User: Start with a tyrosine. The target, a bromodomain-containing protein from Rotaria sp. Silwood2, carries it on a helix, and side chains from the third and fourth helices of a small designed binder rest against it. What else is at this site, and what is the evidence worth?
Target sequence: MAWPFQKPVDIKDVPNYYSIIKDPMDLTTLKTKVMNSKFKTICDYIRDVNKIFNNCRQFNPINSTFSQCANVVDNYFRQLLENLMIKDYN
Starting binder: SRLARYRRFLEERGLFNVDNMDDDEVEDYAEFFIDLEERGKNTPEELRRAREVALYFFDKAETGSPEELAEEAARLAARRAARRARQ

Model: That tyrosine is the target's Y76. The site also offers greasy residues such as L27, V34, F77 and L80, and charged ones such as K31, R78, E82 and D88. The structures are models, and each change in binding is a computer's scoring of a predicted interface, not a measurement. Whether any candidate really binds is unknown.

User: Take the binder's Y29, in helix 2. It hydrogen-bonds to the backbone of target R78 and E82 and packs on R78, L81, E82 and I86. What would you expect if Y to M at position 29 were applied and then tested against the target?

Model: Expect roughly unchanged binding, by prediction; the starting design stays the running best. M29 still packs on R78, L81 and I86 but loses the hydrogen bonds. Methionine's greasy bulk probably makes up for them.

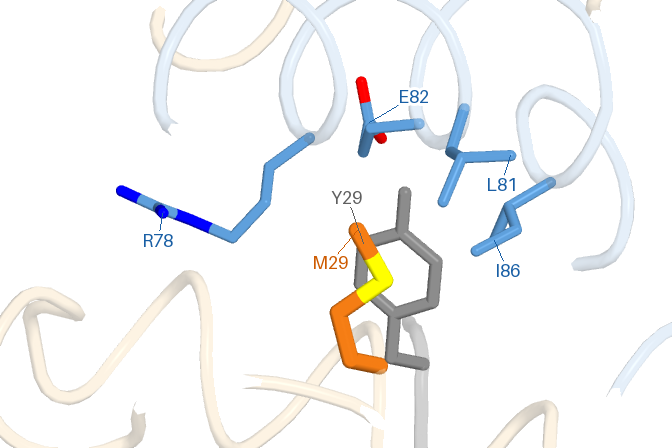
Y to M at position 29, with the old side chain in gray, the new one in orange and target residues R78, L81, E82 and I86 in blue. The close-ups each come from a single predicted structure, whose polar contacts are dashed; the text counts only contacts that most of the models share.

User: Nearby in helix 2, F32 packs on target I42, M85, I86 and Y89. What verdict would you give F to L at position 32?

Model: Unfavourable; predicted binding goes down, and F32 stays. L32 keeps only I86. The smaller, non-aromatic side chain likely covers too little of this greasy patch.

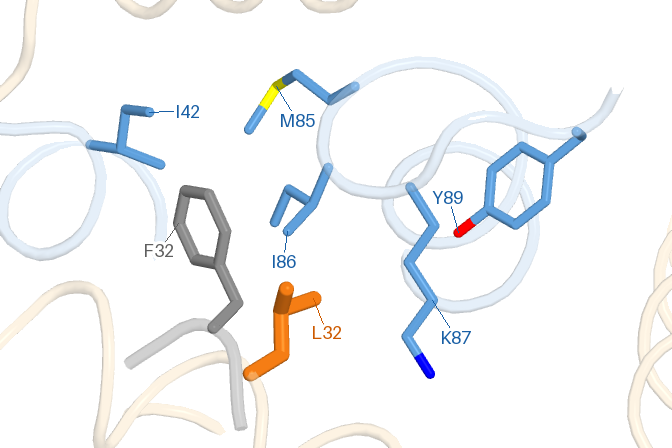
F to L at position 32, near target residues I42, M85, I86, K87 and Y89.

User: In helix 4, E72 packs on target Y76. Does E to L at position 72 weaken binding?

Model: Yes, by a large margin in the predictions, so E72 stays. Yet L72 still packs on Y76, so the contacts don't explain the drop. Losing the negative charge may matter, though no salt bridge is seen here.

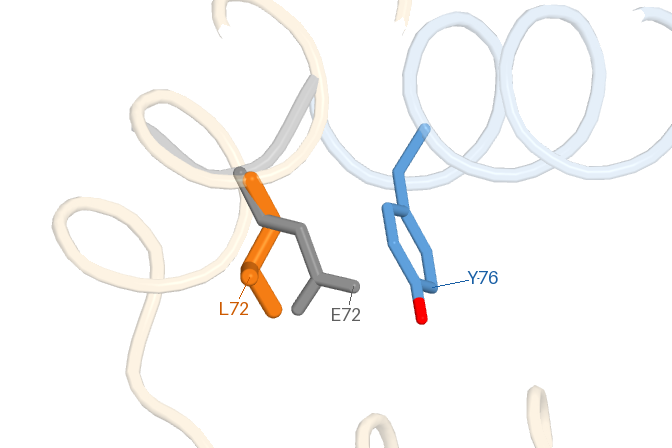
E to L at position 72, beside target residue Y76.

User: F57 sits in helix 3, against target L27, V73, Y76, F77 and L80. Is the candidate with F to M at position 57 a weaker or stronger partner?

Model: Apparently neither; it is predicted to bind about as well, and the running best is unchanged. M57 packs on F77 and L80 only, while A61 and E62 of the binder gain contacts with target W3 and M1. Those gains may offset the loss.

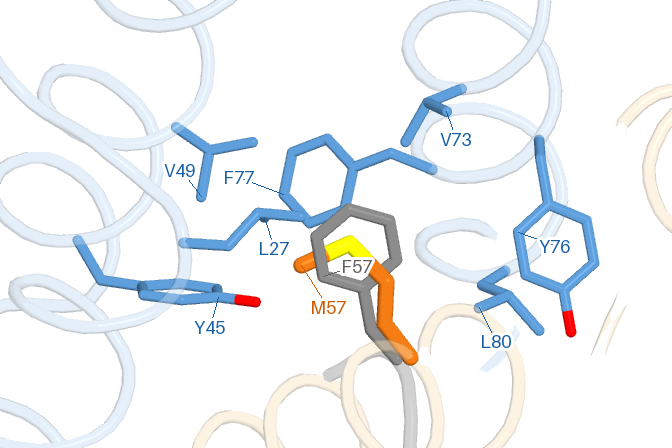
F to M at position 57, with target residues L27, Y45, V49, V73, Y76, F77 and L80.

User: Back to E72 and its packing on Y76. What would you expect from E to Y at position 72?

Model: Expect much weaker binding, according to the model; E72 stays. Y72 leaves Y76 and packs on target L80 and N83, while the binder's E25 loses its hydrogen bond to Q79. Like leucine, tyrosine lacks glutamate's charge, which is a possible common cause but not a proven one.

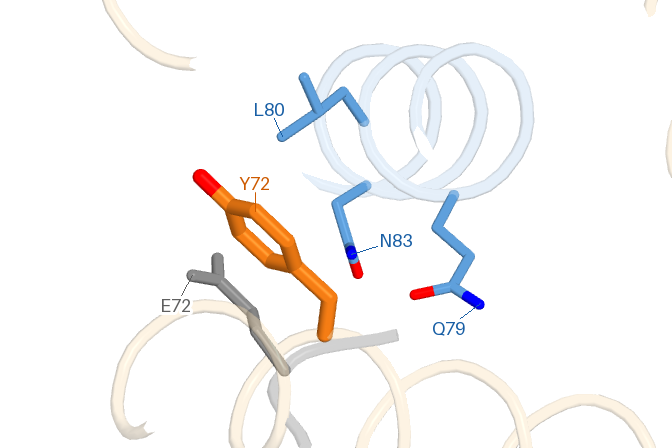
E to Y at position 72, with the old binder laid onto the new pose, near target residues Q79, L80 and N83.

User: D35, in helix 2, hydrogen-bonds to target Y89 and packs on it. What is your verdict on D to L at position 35?

Model: Favourable; predicted binding goes up, and L35 is carried forward in the new running best. L35 itself has no steady contact with the target. Instead, the binder's E46 now hydrogen-bonds to Y89 and packs on it, which may cover for the lost aspartate. The contacts don't fully explain the gain.

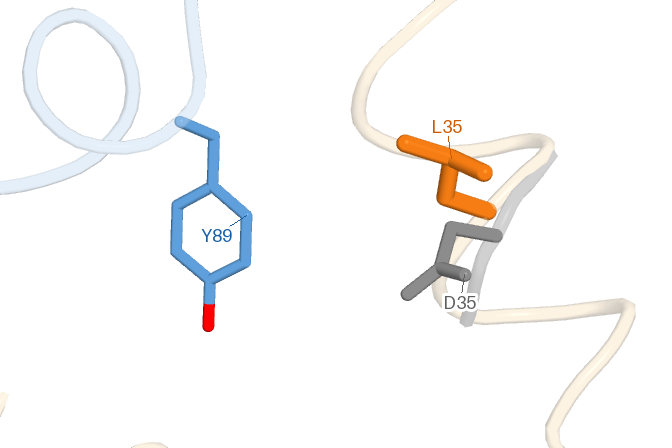
D to L at position 35, beside target residue Y89.

User: Now two substitutions together: G to Y at position 14, in a loop, and L to F at position 55, in helix 3. G14 makes a backbone hydrogen bond to target N50, and L55 only grazes V34 and M35. Does the pair weaken binding?

Model: No, predicted binding looks unaffected, and neither substitution is carried forward. Y14 keeps the N50 bond and adds packing on C43, but the binder's L15 gives up C43 and I46. F55 finds no steady contact. Gains and losses seem to cancel.

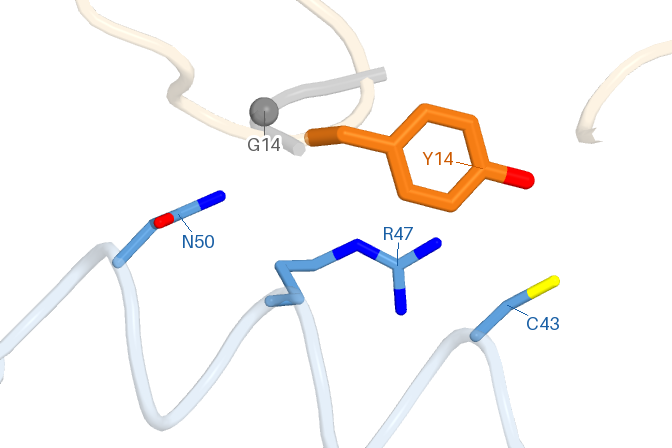
G to Y at position 14, near target residues C43, R47 and N50.

User: Another pair: F to Y at position 16, in a loop, with E to L at position 72. F16 packs on target I46, R78 and L81; E72 packs on Y76. Is this candidate a weaker or stronger partner?

Model: Much weaker, it appears from the scoring, and the running best stands. Y16 loses its packing and only brushes N50, while L72 packs on W3 and Y76. A polar hydroxyl may suit F16's greasy surroundings poorly, but E to L at position 72 scored badly on its own, so the pair cannot settle that.

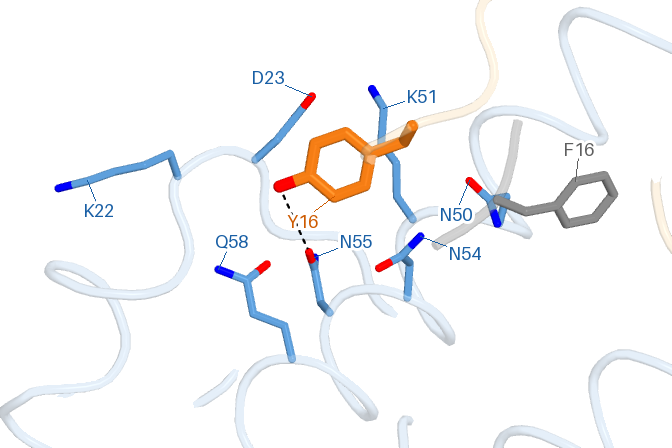
F to Y at position 16, with the old binder laid onto the new pose, near target residues K22, D23, N50, K51, N54, N55 and Q58.

User: What would you expect if L to V at position 47 and E to L at position 72, in helices 3 and 4, were combined? L47 packs on target T41, and E72 on Y76.

Model: Expect far weaker binding, on the model's reckoning; both original residues stay. V47 barely reaches F39 and K40, consistent with its shorter side chain. L72 packs on Y76 and Q79, so lost packing at position 72 is again not the explanation. The share due to each substitution is unresolved.

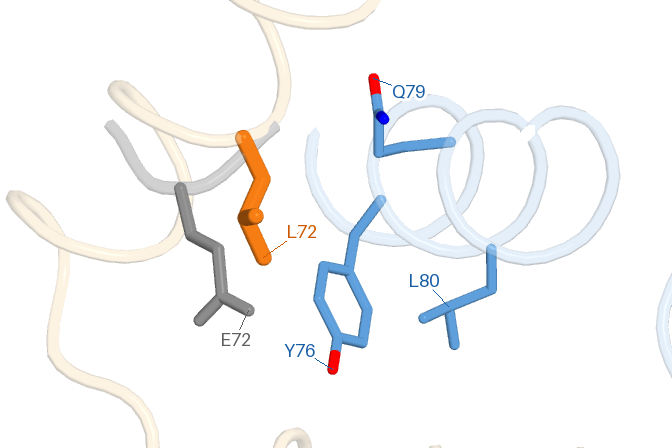
E to L at position 72, with target residues Y76, Q79 and L80.

User: Next, A to M at position 54, in helix 3, with G to H at position 64, in a loop. A54 packs on target V34 and Y45, while G64 only skims M1 and W3. Your verdict?

Model: Favourable; predicted binding goes up, and both substitutions join the running best. M54 packs on L30, V34, Y45, V49 and F77, a good match for a long, greasy side chain. H64 still only skims W3. Methionine looks the likelier contributor, but the two were not separated.

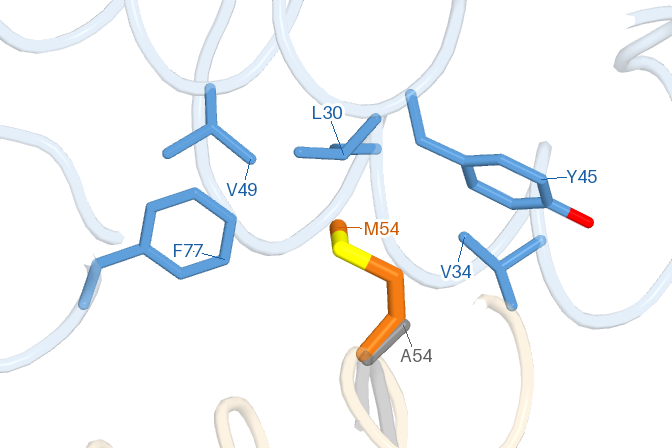
A to M at position 54, among target residues L30, V34, Y45, V49 and F77.

User: E46, in helix 3, hydrogen-bonds to target Y89 and packs on it. Does E to R at position 46 weaken binding?

Model: Yes, it is predicted to, so E46 stays. R46 barely touches I42 and Y89, and the binder's R39 loses its own hydrogen bond to Y89. Weaker contact with that tyrosine is the likely reason.

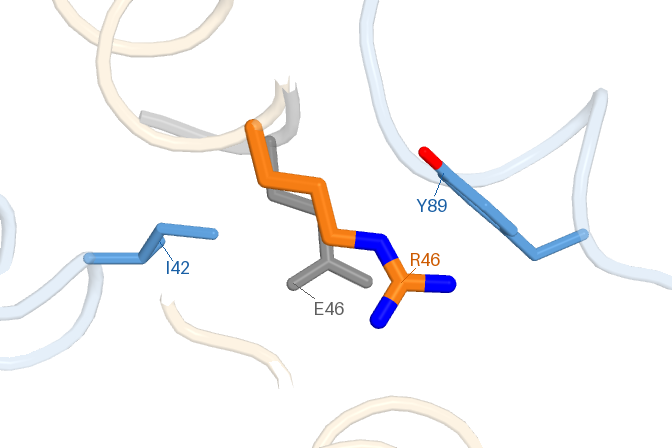
E to R at position 46, near target residues I42 and Y89.

User: Consider M to D at position 54 with A to K at position 73, in helices 3 and 4. M54 packs on target L30, V34, Y45, V49 and F77; A73 packs on Y76. Weaker or stronger?

Model: Far weaker, by the model's estimate, and neither is carried forward. D54 keeps V34 and Y45, with a hydrogen bond to Y45, but loses L30, V49 and F77. K73 moves to V72, and the whole pose shifts. A charged aspartate probably suits that greasy pocket badly, though lysine's share is unknown.

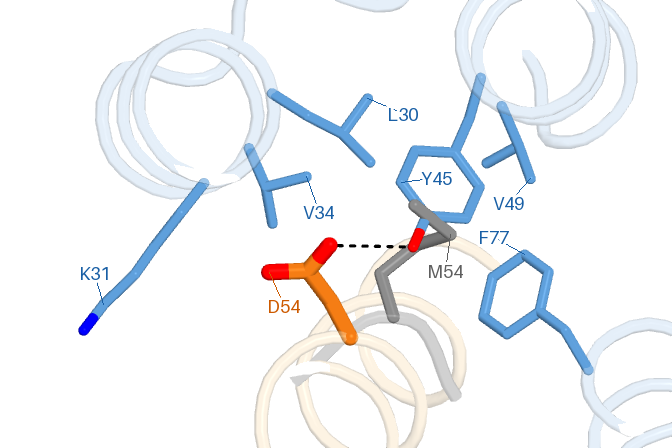
M to D at position 54, with target residues L30, K31, V34, Y45, V49 and F77.

User: R51, in helix 3, lightly touches target V34, M35, S37 and Y45. What would you expect from R to Y at position 51?

Model: Expect weaker binding, if the prediction holds; R51 stays. Y51 packs on V34, so its own contacts don't account for the decline. Losing arginine's positive charge may contribute.

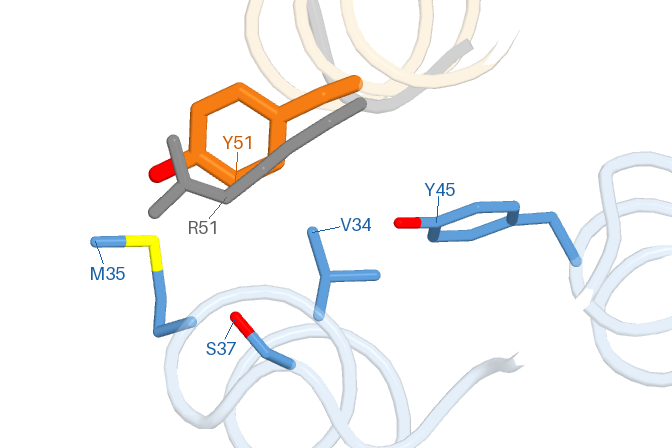
R to Y at position 51, near target residues V34, M35, S37 and Y45.

User: L69, in helix 4, packs on target W3 and Y76. What verdict for L to V at position 69?

Model: Neutral; predicted binding is flat, and L69 stays. V69 keeps both contacts, presumably because it is still greasy and only slightly smaller.

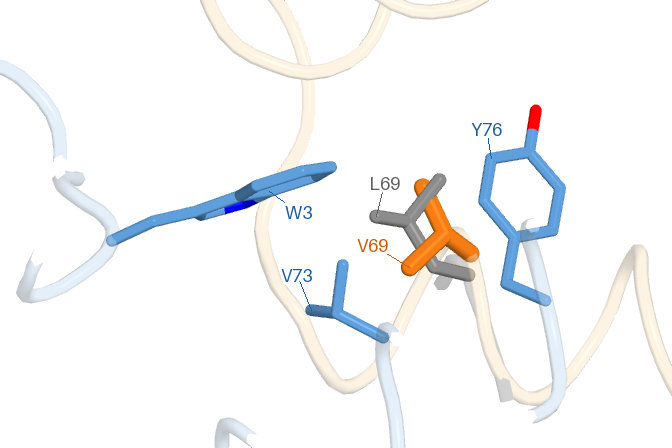
L to V at position 69, beside target residues W3, V73 and Y76.

User: Two more together: M to L at position 21, in a loop, and R to F at position 80, in helix 4. M21 packs on target R78, and R80 on E82. Does this weaken binding?

Model: Yes, and severely, in the model's view; both originals stay. L21 loses R78. F80 still packs on E82 but can no longer offer that acid a positive charge. Either change could be responsible.

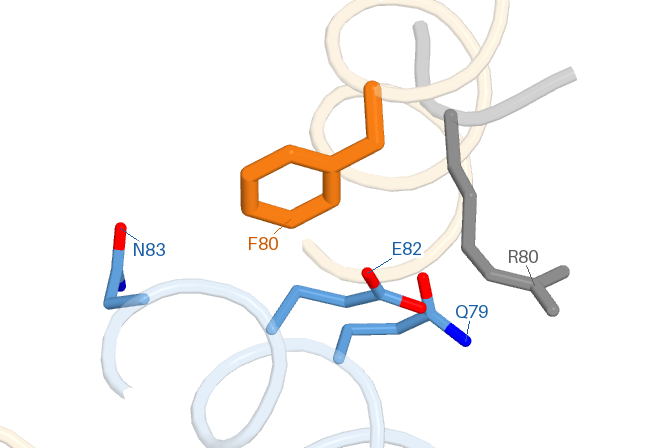
R to F at position 80, near target residues Q79, E82 and N83.

User: A61, in helix 3, makes a backbone hydrogen bond to target W3. Is the candidate with A to L at position 61 a weaker or stronger partner?

Model: Stronger, it appears from the predictions, and L61 enters the running best. It keeps the backbone bond and now packs on W3, L27, V73 and Y76. The larger greasy side chain likely fills space that alanine left open.

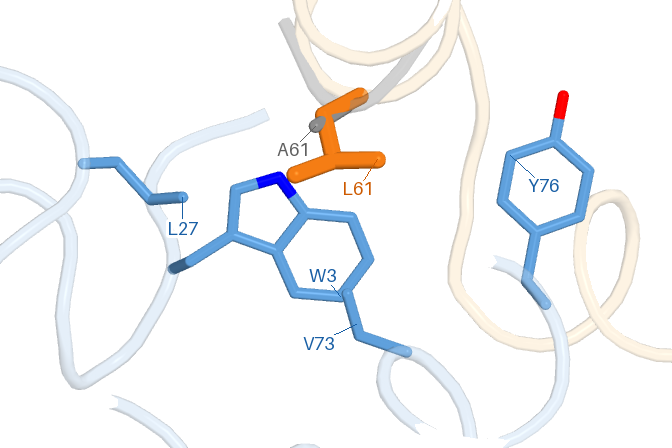
A to L at position 61, with target residues W3, L27, V73 and Y76.

User: What would you expect from Y to F at position 29, in helix 2, with N to P at position 42, in a loop? Y29 hydrogen-bonds to the backbone of target R78 and packs on R78, E82 and I86. N42 hydrogen-bonds to the backbone of I42 and packs on T41 and I42.

Model: Expect roughly unchanged binding, as modelled, so neither is carried forward. F29 packs on R78, L81, E82 and I86 without the hydrogen bond; P42 keeps only T41. Retained aromatic packing may compensate.

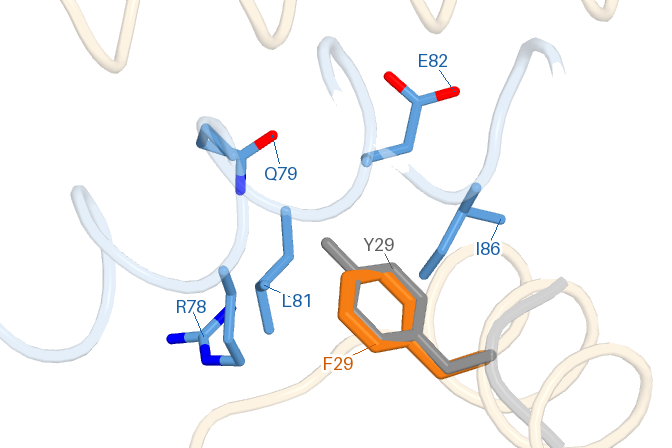
Y to F at position 29, near target residues R78, Q79, L81, E82 and I86.

User: Which design is best overall, and what does this target want from a binder?

Model: The best is the start with L35, M54, H64 and L61, predicted to bind far better than the start.
Final binder: SRLARYRRFLEERGLFNVDNMDDDEVEDYAEFFILLEERGKNTPEELRRAREVMLYFFDKLETHSPEELAEEAARLAARRAARRARQ

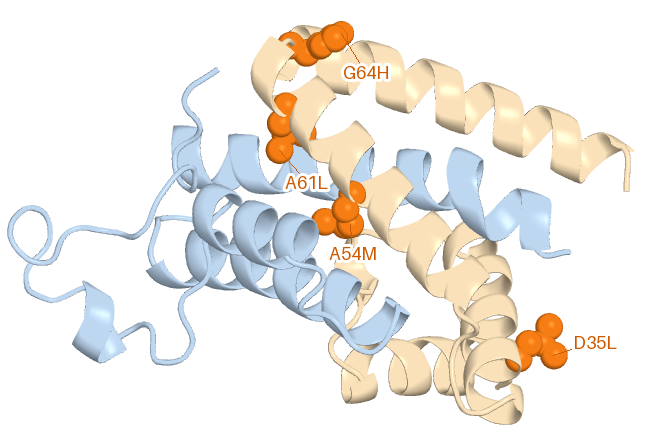
The whole final complex, with the target in pale blue, the binder in pale orange and the side chains that differ from the start as orange spheres.

The predictions favor greasy side chains from helix 3. Leucine at position 61 reaches W3, L27, V73 and Y76, and methionine at position 54 suits the pocket around V34 and F77, though it arrived with H64. Avoid aspartate there, with the caution that it was tested alongside K73. Position 57 accepts F or M, and position 69 accepts L or V.

In helix 2, keep the aromatic F32 by M85, I86 and Y89. Position 29 needs bulk more than a hydroxyl: M held level alone, and F did so alongside P42. Leucine is favored over aspartate at position 35, for reasons the contacts leave partly open.

Charge needs care. Keep E72: both uncharged replacements tried there scored far worse, without a clear contact to blame. Keep E46 rather than arginine, although in the final model it is R39 that hydrogen-bonds to Y89. Keep R51 rather than tyrosine, and keep M21 and R80 at least as a pair, facing R78 and E82. The salt bridges from E25 to R78, R49 to D88, E62 to K31 and R83 to E82 fit simple charge pairing, but no substitution tested them directly.